The target is a bacterial CBS domain-containing protein. Its site is a patch of loops bordered by helices and strands, with small uncharged residues amid many charged ones, and the binder is an antibody Fv. All structures and binding effects here were computed, and none has been tested by experiment.

Target sequence: MARQVREIMTGTPAAVGPQTSVAEVARRMREEDIGAVLVVEGDRLRGLVTDRDLVVRALADGRNVDETTVSAACSDDLVAVSPDDDAERAVQLMRERAVRRLPVIENGHPVGIVSPGDLAIERDPGSALGDISSAEPNQ

Starting design: VH: QVQLVQSGAEVKKPGASVKVSCKAFGYTFTDYAIHWVRQAPGQGLEWVGWILPVSLIARYAQKFQGRVTMTRDTSISTAYMELSRLRSDDTAVYYCARFRQRRGERLDSWGQGTMVTVSS VL: DIQMTQSPSSVSASVGDRVTIACQASQYVRNLVNWYQQRPGKAPQLLIYKATLLESGVPSRFSGSGSGTDFTLTINSLQPEDFATYYCQQLLGGLSTFGGGTKLEIK

In silico complex, binder last:
Amino acid sequence: MARQVREIMTGTPAAVGPQTSVAEVARRMREEDIGAVLVVEGDRLRGLVTDRDLVVRALADGRNVDETTVSAACSDDLVAVSPDDDAERAVQLMRERAVRRLPVIENGHPVGIVSPGDLAIERDPGSALGDISSAEPNQ
Amino acid sequence: QVQLVQSGAEVKKPGASVKVSCKAFGYTFTDYAIHWVRQAPGQGLEWVGWILPVSLIARYAQKFQGRVTMTRDTSISTAYMELSRLRSDDTAVYYCARFRQRRGERLDSWGQGTMVTVSS
Amino acid sequence: DIQMTQSPSSVSASVGDRVTIACQASQYVRNLVNWYQQRPGKAPQLLIYKATLLESGVPSRFSGSGSGTDFTLTINSLQPEDFATYYCQQLLGGLSTFGGGTKLEIK
């Protein structure tokens, strides 16, 4: 019925350091067939970057993808959920903040990522997942 | 070609600490989490935790909270697991394993194991 | 913690037999269950991941099924190299537990 974030999240999250090039991040995403990675430094979460972010913030601006670091694509203003939060709260926060993915934080440490695909199993097809999909920018 | 090579066997007294190493070959060390799993003689597999080698972010099984620390040295592609305040029931083979997400979450490559013996 | 109850704890079988090993999770784990083989004195080797997917290089006589809480590993037409211990593993939410193991012995 209602599920917690810990039950739907991707645990053992994929991550890169802040100095990783955009090209290397893209290669990593392709090799692991993933659309998002955490940007981490030491024990701290610095950001979350998506394949869309790489296209929009690096490629579209004509930047050199080998010389541009992933930290240049990150937002300082992070929003996250806890493993103990309801999945519905994650959906609401995605809508409120216009993001498709959320880092999952437990005791100050990143422990996972929640994505729309993770949420699809738990929800009526005509409900919140439909709202998230329609909220994404389209041409 | 992916290979994880672990440090040699250790004999320790109760109350001591042990630090097991796991050196990675054949892939980009910082791209994948390393999980640690142990197996007491004649017993099953027991999950200890994982570390993200790009960072110091780690997660531990509740049983080991406060006694285990996972670290790494990225310059030599090596992960470490340190277990403190050792007891006789910590006697086990300790394995490291690479975590992979592509097509499904799994531990696809394992080290050869490190025997840790704790005896008075 | 999510418990993985594996049965049977041991089984005796002959070459050519079909063997089925079961694993039950104490709560819903989606399809995040893997199966490993461990030969005596060796590290575990991955056989099945995501409940049903065969790892590269694993013989097709191994198959996995199940979702939710009930999972099964099946070995069709046992070969001499299959006499080993088998473990299930759940990975829900980035925390993992293993089943107690099933020792498959030659009759």

Antibody residues carry H: or L: for the heavy or light chain and are numbered sequentially along each; unprefixed residues belong to the target. In the starting model, H:Trp50 and H:Phe99 lay against Thr12, H:Asp31 paired with Arg28, and H:Arg100 paired with Glu32. The light chain made sparse contact, mainly at Arg3 and Glu7.

The first mutation, H:Ile57→Trp, enlarged a CDR-H2 residue that rested on Val40, Asp43 and Pro110. All told, the variant was predicted to bind more weakly than the starting design. The indole kept those neighbors, reached Arg44, Leu45 and His109, and hydrogen-bonded to the Asp43 backbone. These added contacts did not explain the loss, and isoleucine stayed.

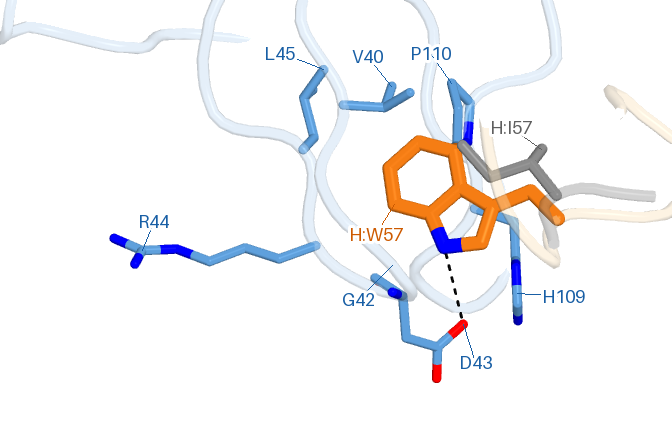
H:Ile57→Trp beside Val40, Asp43, Arg44 and Pro110, with the old side chain gray, the new one orange and target residues blue. Dashes in these pictures mark polar contacts in a single prediction; the text goes by what most predictions agree on, which may be fewer bonds.

H:Arg102→Lys/L:Gly93→Asp changed a CDR-H3 arginine that bonded to the Glu31 backbone and lay on Glu32, plus a CDR-L3 glycine that grazed Arg6, Met9 and Gly11. Predicted binding went down, and neither mutation was kept. The aspartate formed a salt bridge with Arg6, but the lysine lost the Glu31 bond and L:Tyr28 left Arg3. Those losses may have outweighed the new charge pair.

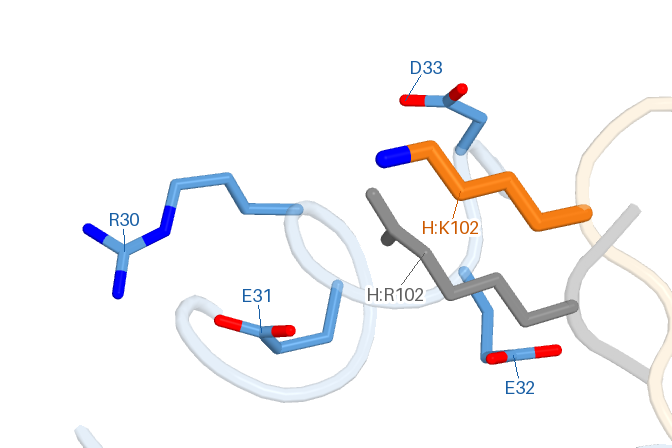
H:Arg102→Lys with Glu31, Glu32 and Asp33.

H:Gln101→Arg/H:Glu105→Pro fell within CDR-H3, where the glutamine's backbone bonded to Glu32 and the glutamate brushed Thr10 and Gly11. Against the running best, its modeled binding was judged worse. The arginine reached the Thr12 and Pro13 backbone and paired with Glu32, but sat near the like-charged Arg28, while H:Arg100 lost its salt bridge and H:Tyr32 its hold on Glu32. Repulsion and competition were plausible causes, although the proline, which made no lasting contact, could also have strained the loop.

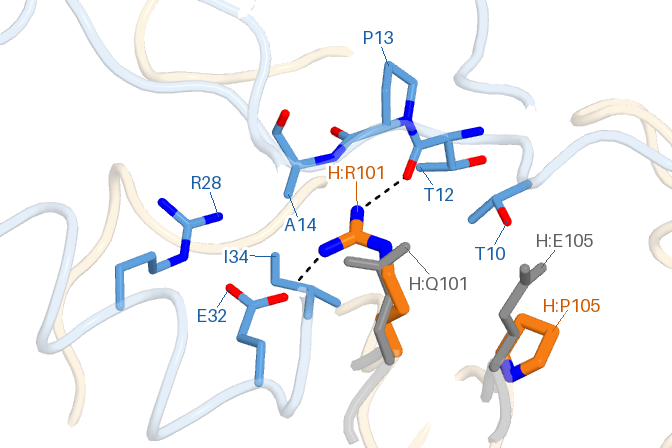
H:Gln101→Arg/H:Glu105→Pro with Thr12, Pro13, Arg28 and Glu32.

L:Arg30→Trp/L:Gly94→Gln replaced two residues in glancing contact, the CDR-L1 arginine with Glu7, Ile8, Met9 and Asp118, and the CDR-L3 glycine with Gly11 and Thr12. Once both were made, the predicted interaction was severely undermined. The complex could not be modeled reliably, so crowding by either larger side chain was only a guess.

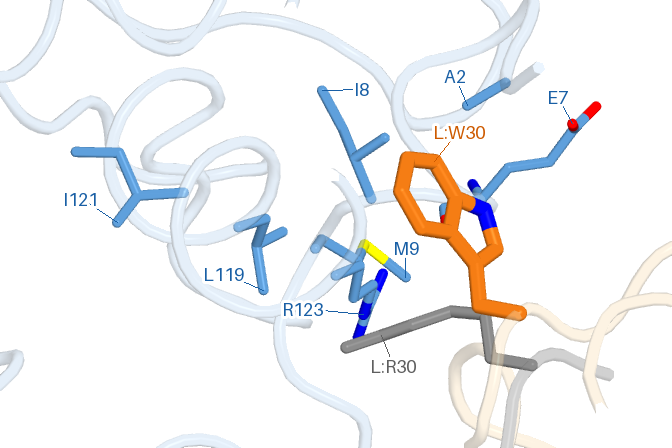
L:Arg30→Trp with Glu7, Ile8, Met9 and Ile121.

H:Gln101→Tyr returned to the glutamine whose backbone bonded to Glu32. Under this mutation, predicted affinity went up, and the variant became the running best. Tyrosine kept that bond, lay against Thr12, Pro13, Ala14, Glu32 and Ile34, and hydrogen-bonded to the backbone from Thr12 to Ala14. Its ring probably filled underused space while its hydroxyl satisfied exposed peptide groups, without bringing a positive charge near Arg28.

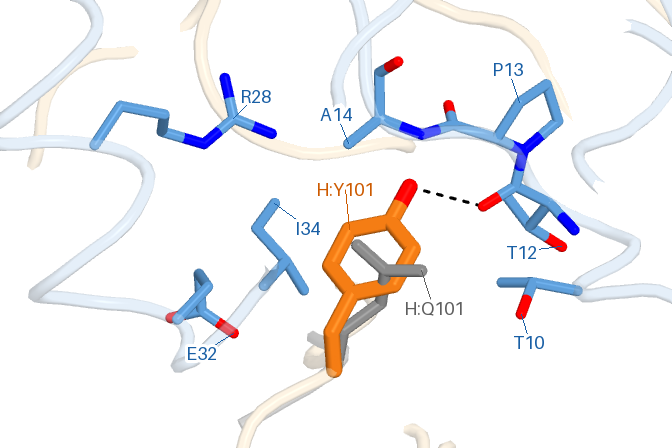
H:Gln101→Tyr with Thr12, Pro13, Ala14, Glu32 and Ile34.

H:Tyr101→His/L:Glu55→Gln exchanged that tyrosine for a smaller ring and neutralized a CDR-L2 residue with no persistent target contact. All told, this variant was predicted to bind more strongly, and both mutations were carried forward. Histidine retained the bonds to the Thr12 backbone and Glu32 and nestled against Ala14 and Ile34, while H:Tyr32 and H:Arg102 lost hydrogen bonds to Glu32. L:Gln55 remained off the target. A compact polar ring may have fitted better, or the charge change may have helped indirectly; the contacts did not settle which.

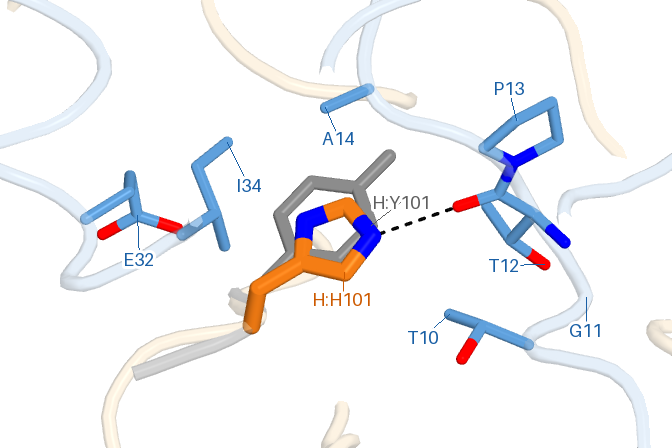
H:Tyr101→His with Thr12, Ala14, Glu32 and Ile34.

H:Trp50→Asn removed a CDR-H2 indole that covered Thr12 and Pro13 and hydrogen-bonded to Thr12. Predicted binding went down sharply. No dependable placement of the antibody emerged, but a small amide probably could not replace the broad surface supporting this target loop.

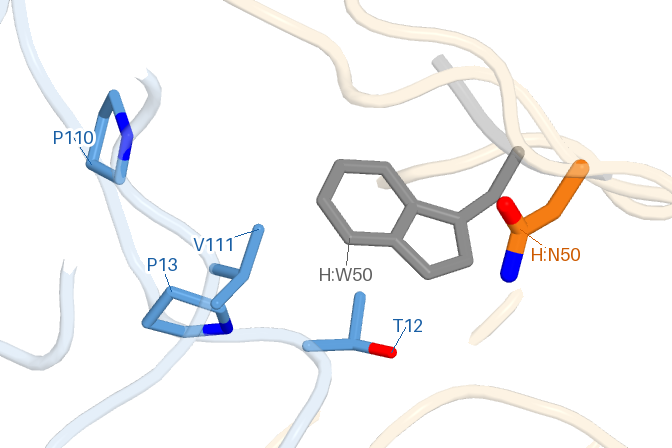
H:Trp50→Asn with Thr12, Pro13, Pro110 and Val111.

H:Trp50→Tyr put a phenol in place of the same indole over Thr12 and Pro13. Against the running best, its computed binding was judged about equivalent, and tryptophan stayed. Tyrosine still lay on Thr12 but gave up the hydrogen bond and the Pro13 contact; elsewhere, H:Asp31 gained a salt bridge to Arg27 and L:Arg30 met Ile8. Taken with the asparagine result, this suggested that aromatic bulk mattered more than the hydrogen bond.

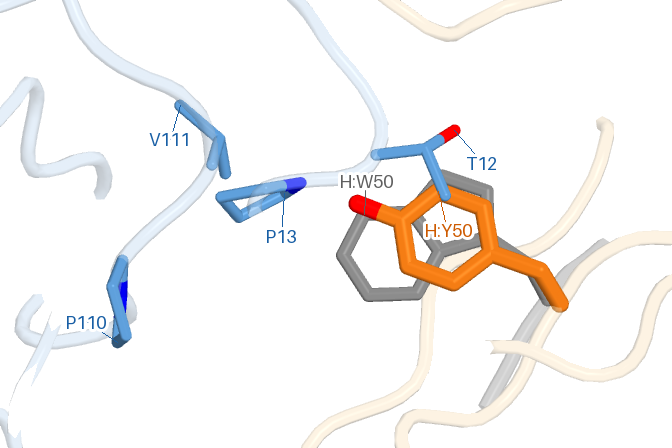
H:Trp50→Tyr with Thr12, Pro13, Pro110 and Val111.

H:Tyr32→Ser/L:Arg30→Thr shortened a CDR-H1 tyrosine leaning on Glu32 and an arginine that, in the running best, formed a salt bridge with Asp118. With both made, the modeled interaction was badly undermined. Serine lost steady contact, threonine only skimmed Glu7, and H:Trp50 lost its bond to Thr12. Either the missing ring or the missing salt bridge could have been responsible, or both.

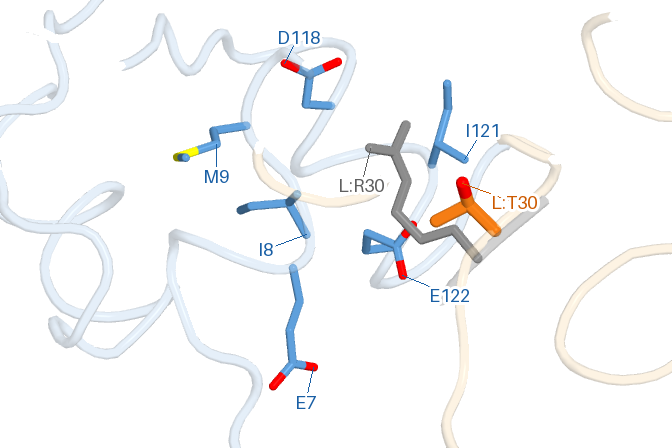
L:Arg30→Thr with Glu7, Ile8 and Asp118.

L:Leu92→Lys introduced a charge where a CDR-L3 leucine rested on Glu7. Under this mutation, expected affinity went down. Lysine stayed on Glu7, bonded to its backbone and paired with Glu122, but also approached Arg3, and the H:Trp50 bond to Thr12 disappeared. Repulsion and the cost of desolvating the amine may have exceeded the gains.

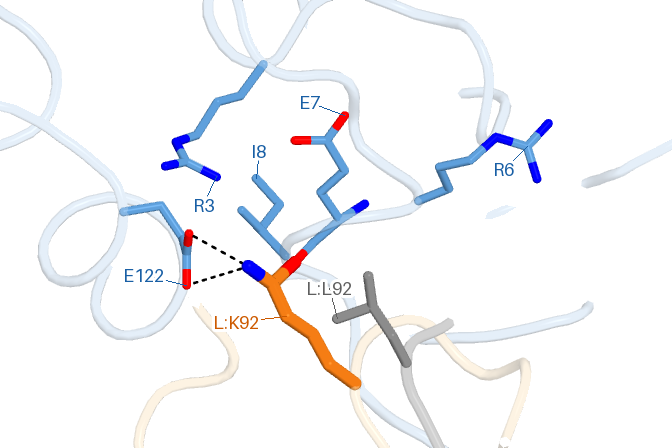
L:Leu92→Lys with Arg3, Glu7 and Glu122.

H:Phe99→Leu swapped the CDR-H3 ring against Thr12 for a branched aliphatic group. All told, the variant was computed to bind more weakly. Leucine still touched Thr12, but H:His101 came away from Ile34, suggesting that phenylalanine also helped position its own loop.

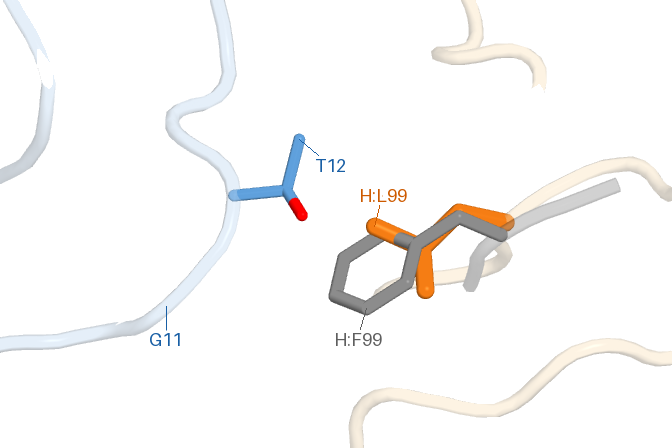
H:Phe99→Leu with Gly11 and Thr12.

H:Asp31→Pro altered a CDR-H1 residue that held Arg28 through a salt bridge and a backbone hydrogen bond, while lying near the like-charged Glu31. Predicted binding fell. Proline kept only packing against Arg28, H:His35 lost a hydrogen bond to Thr12, and H:His101 left Ile34. Relief of the repulsion apparently did not repay those losses.

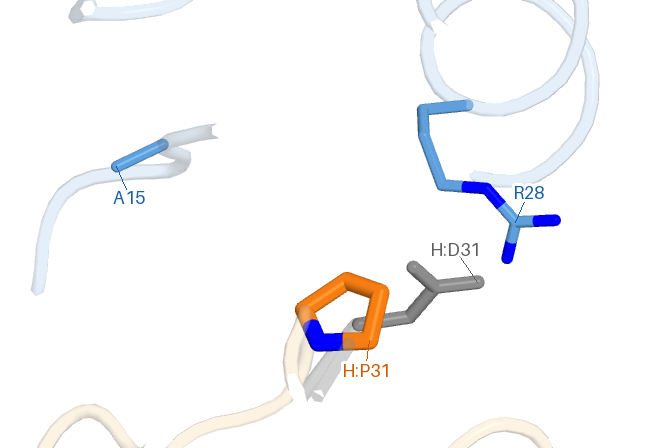
H:Asp31→Pro with Ala15 and Arg28.

H:His101→Gln/L:Arg30→Lys restored glutamine where histidine engaged Thr12, Ala14 and Ile34, and replaced the arginine paired with Asp118. Compared with the running best, its modeled binding was judged far worse. Glutamine made only faint contacts, and lysine settled on Ile8 and Ile121 without the salt bridge. This fitted a preference for a ring at H:101, though the lysine's share could not be separated.

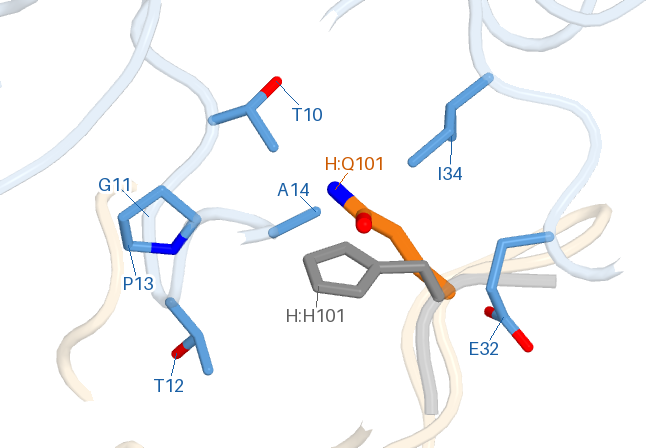
H:His101→Gln with Thr12, Ala14, Glu32 and Ile34.

H:His101→Phe/L:Gly93→Asp substituted a nonpolar ring for the histidine bonded to the Thr12 backbone, and aspartate for the glycine near Arg6, Met9 and Gly11. Once these were made, the predicted interaction was greatly weakened, and the model was too uncertain to show contacts. Phenylalanine's inability to hydrogen-bond through its ring may have mattered, but L:Gly93→Asp had also appeared in an earlier unfavorable pair.

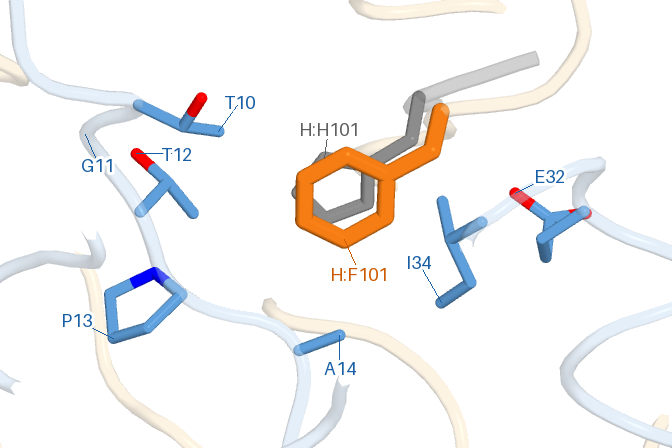
H:His101→Phe with Thr12, Pro13, Ala14 and Ile34.

The best design overall was H:Gln101→His/L:Glu55→Gln relative to the start, reached by way of H:Tyr101. It was predicted to bind better than the starting design, with moderate confidence in the modeled interface.

Final design: VH: QVQLVQSGAEVKKPGASVKVSCKAFGYTFTDYAIHWVRQAPGQGLEWVGWILPVSLIARYAQKFQGRVTMTRDTSISTAYMELSRLRSDDTAVYYCARFRHRRGERLDSWGQGTMVTVSS VL: DIQMTQSPSSVSASVGDRVTIACQASQYVRNLVNWYQQRPGKAPQLLIYKATLLQSGVPSRFSGSGSGTDFTLTINSLQPEDFATYYCQQLLGGLSTFGGGTKLEIK

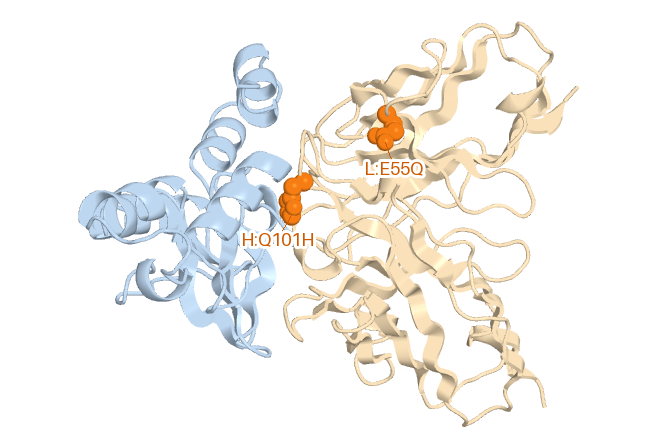
The final complex, with the target pale blue, the antibody pale orange and side chains that differ from the start as orange spheres.

For this target, the predictions favored aromatic side chains gathered around Thr12: tryptophan or tyrosine at H:50, phenylalanine at H:99, and at H:101 a ring that could hydrogen-bond to the target backbone while touching Ala14 and Ile34. Tyrosine improved predicted binding there on its own, and histidine did better still in company with L:Gln55. Around that core, the models favored keeping H:Asp31 opposite Arg28 and modest aliphatic residues at H:57 and L:92. They also supported H:Tyr32 on Glu32 and L:Arg30 near Asp118, though only through paired mutations. They disfavored removing the core rings, putting tryptophan at H:57, and placing positive charges near Arg3 or Arg28, even where a new salt bridge came with the change.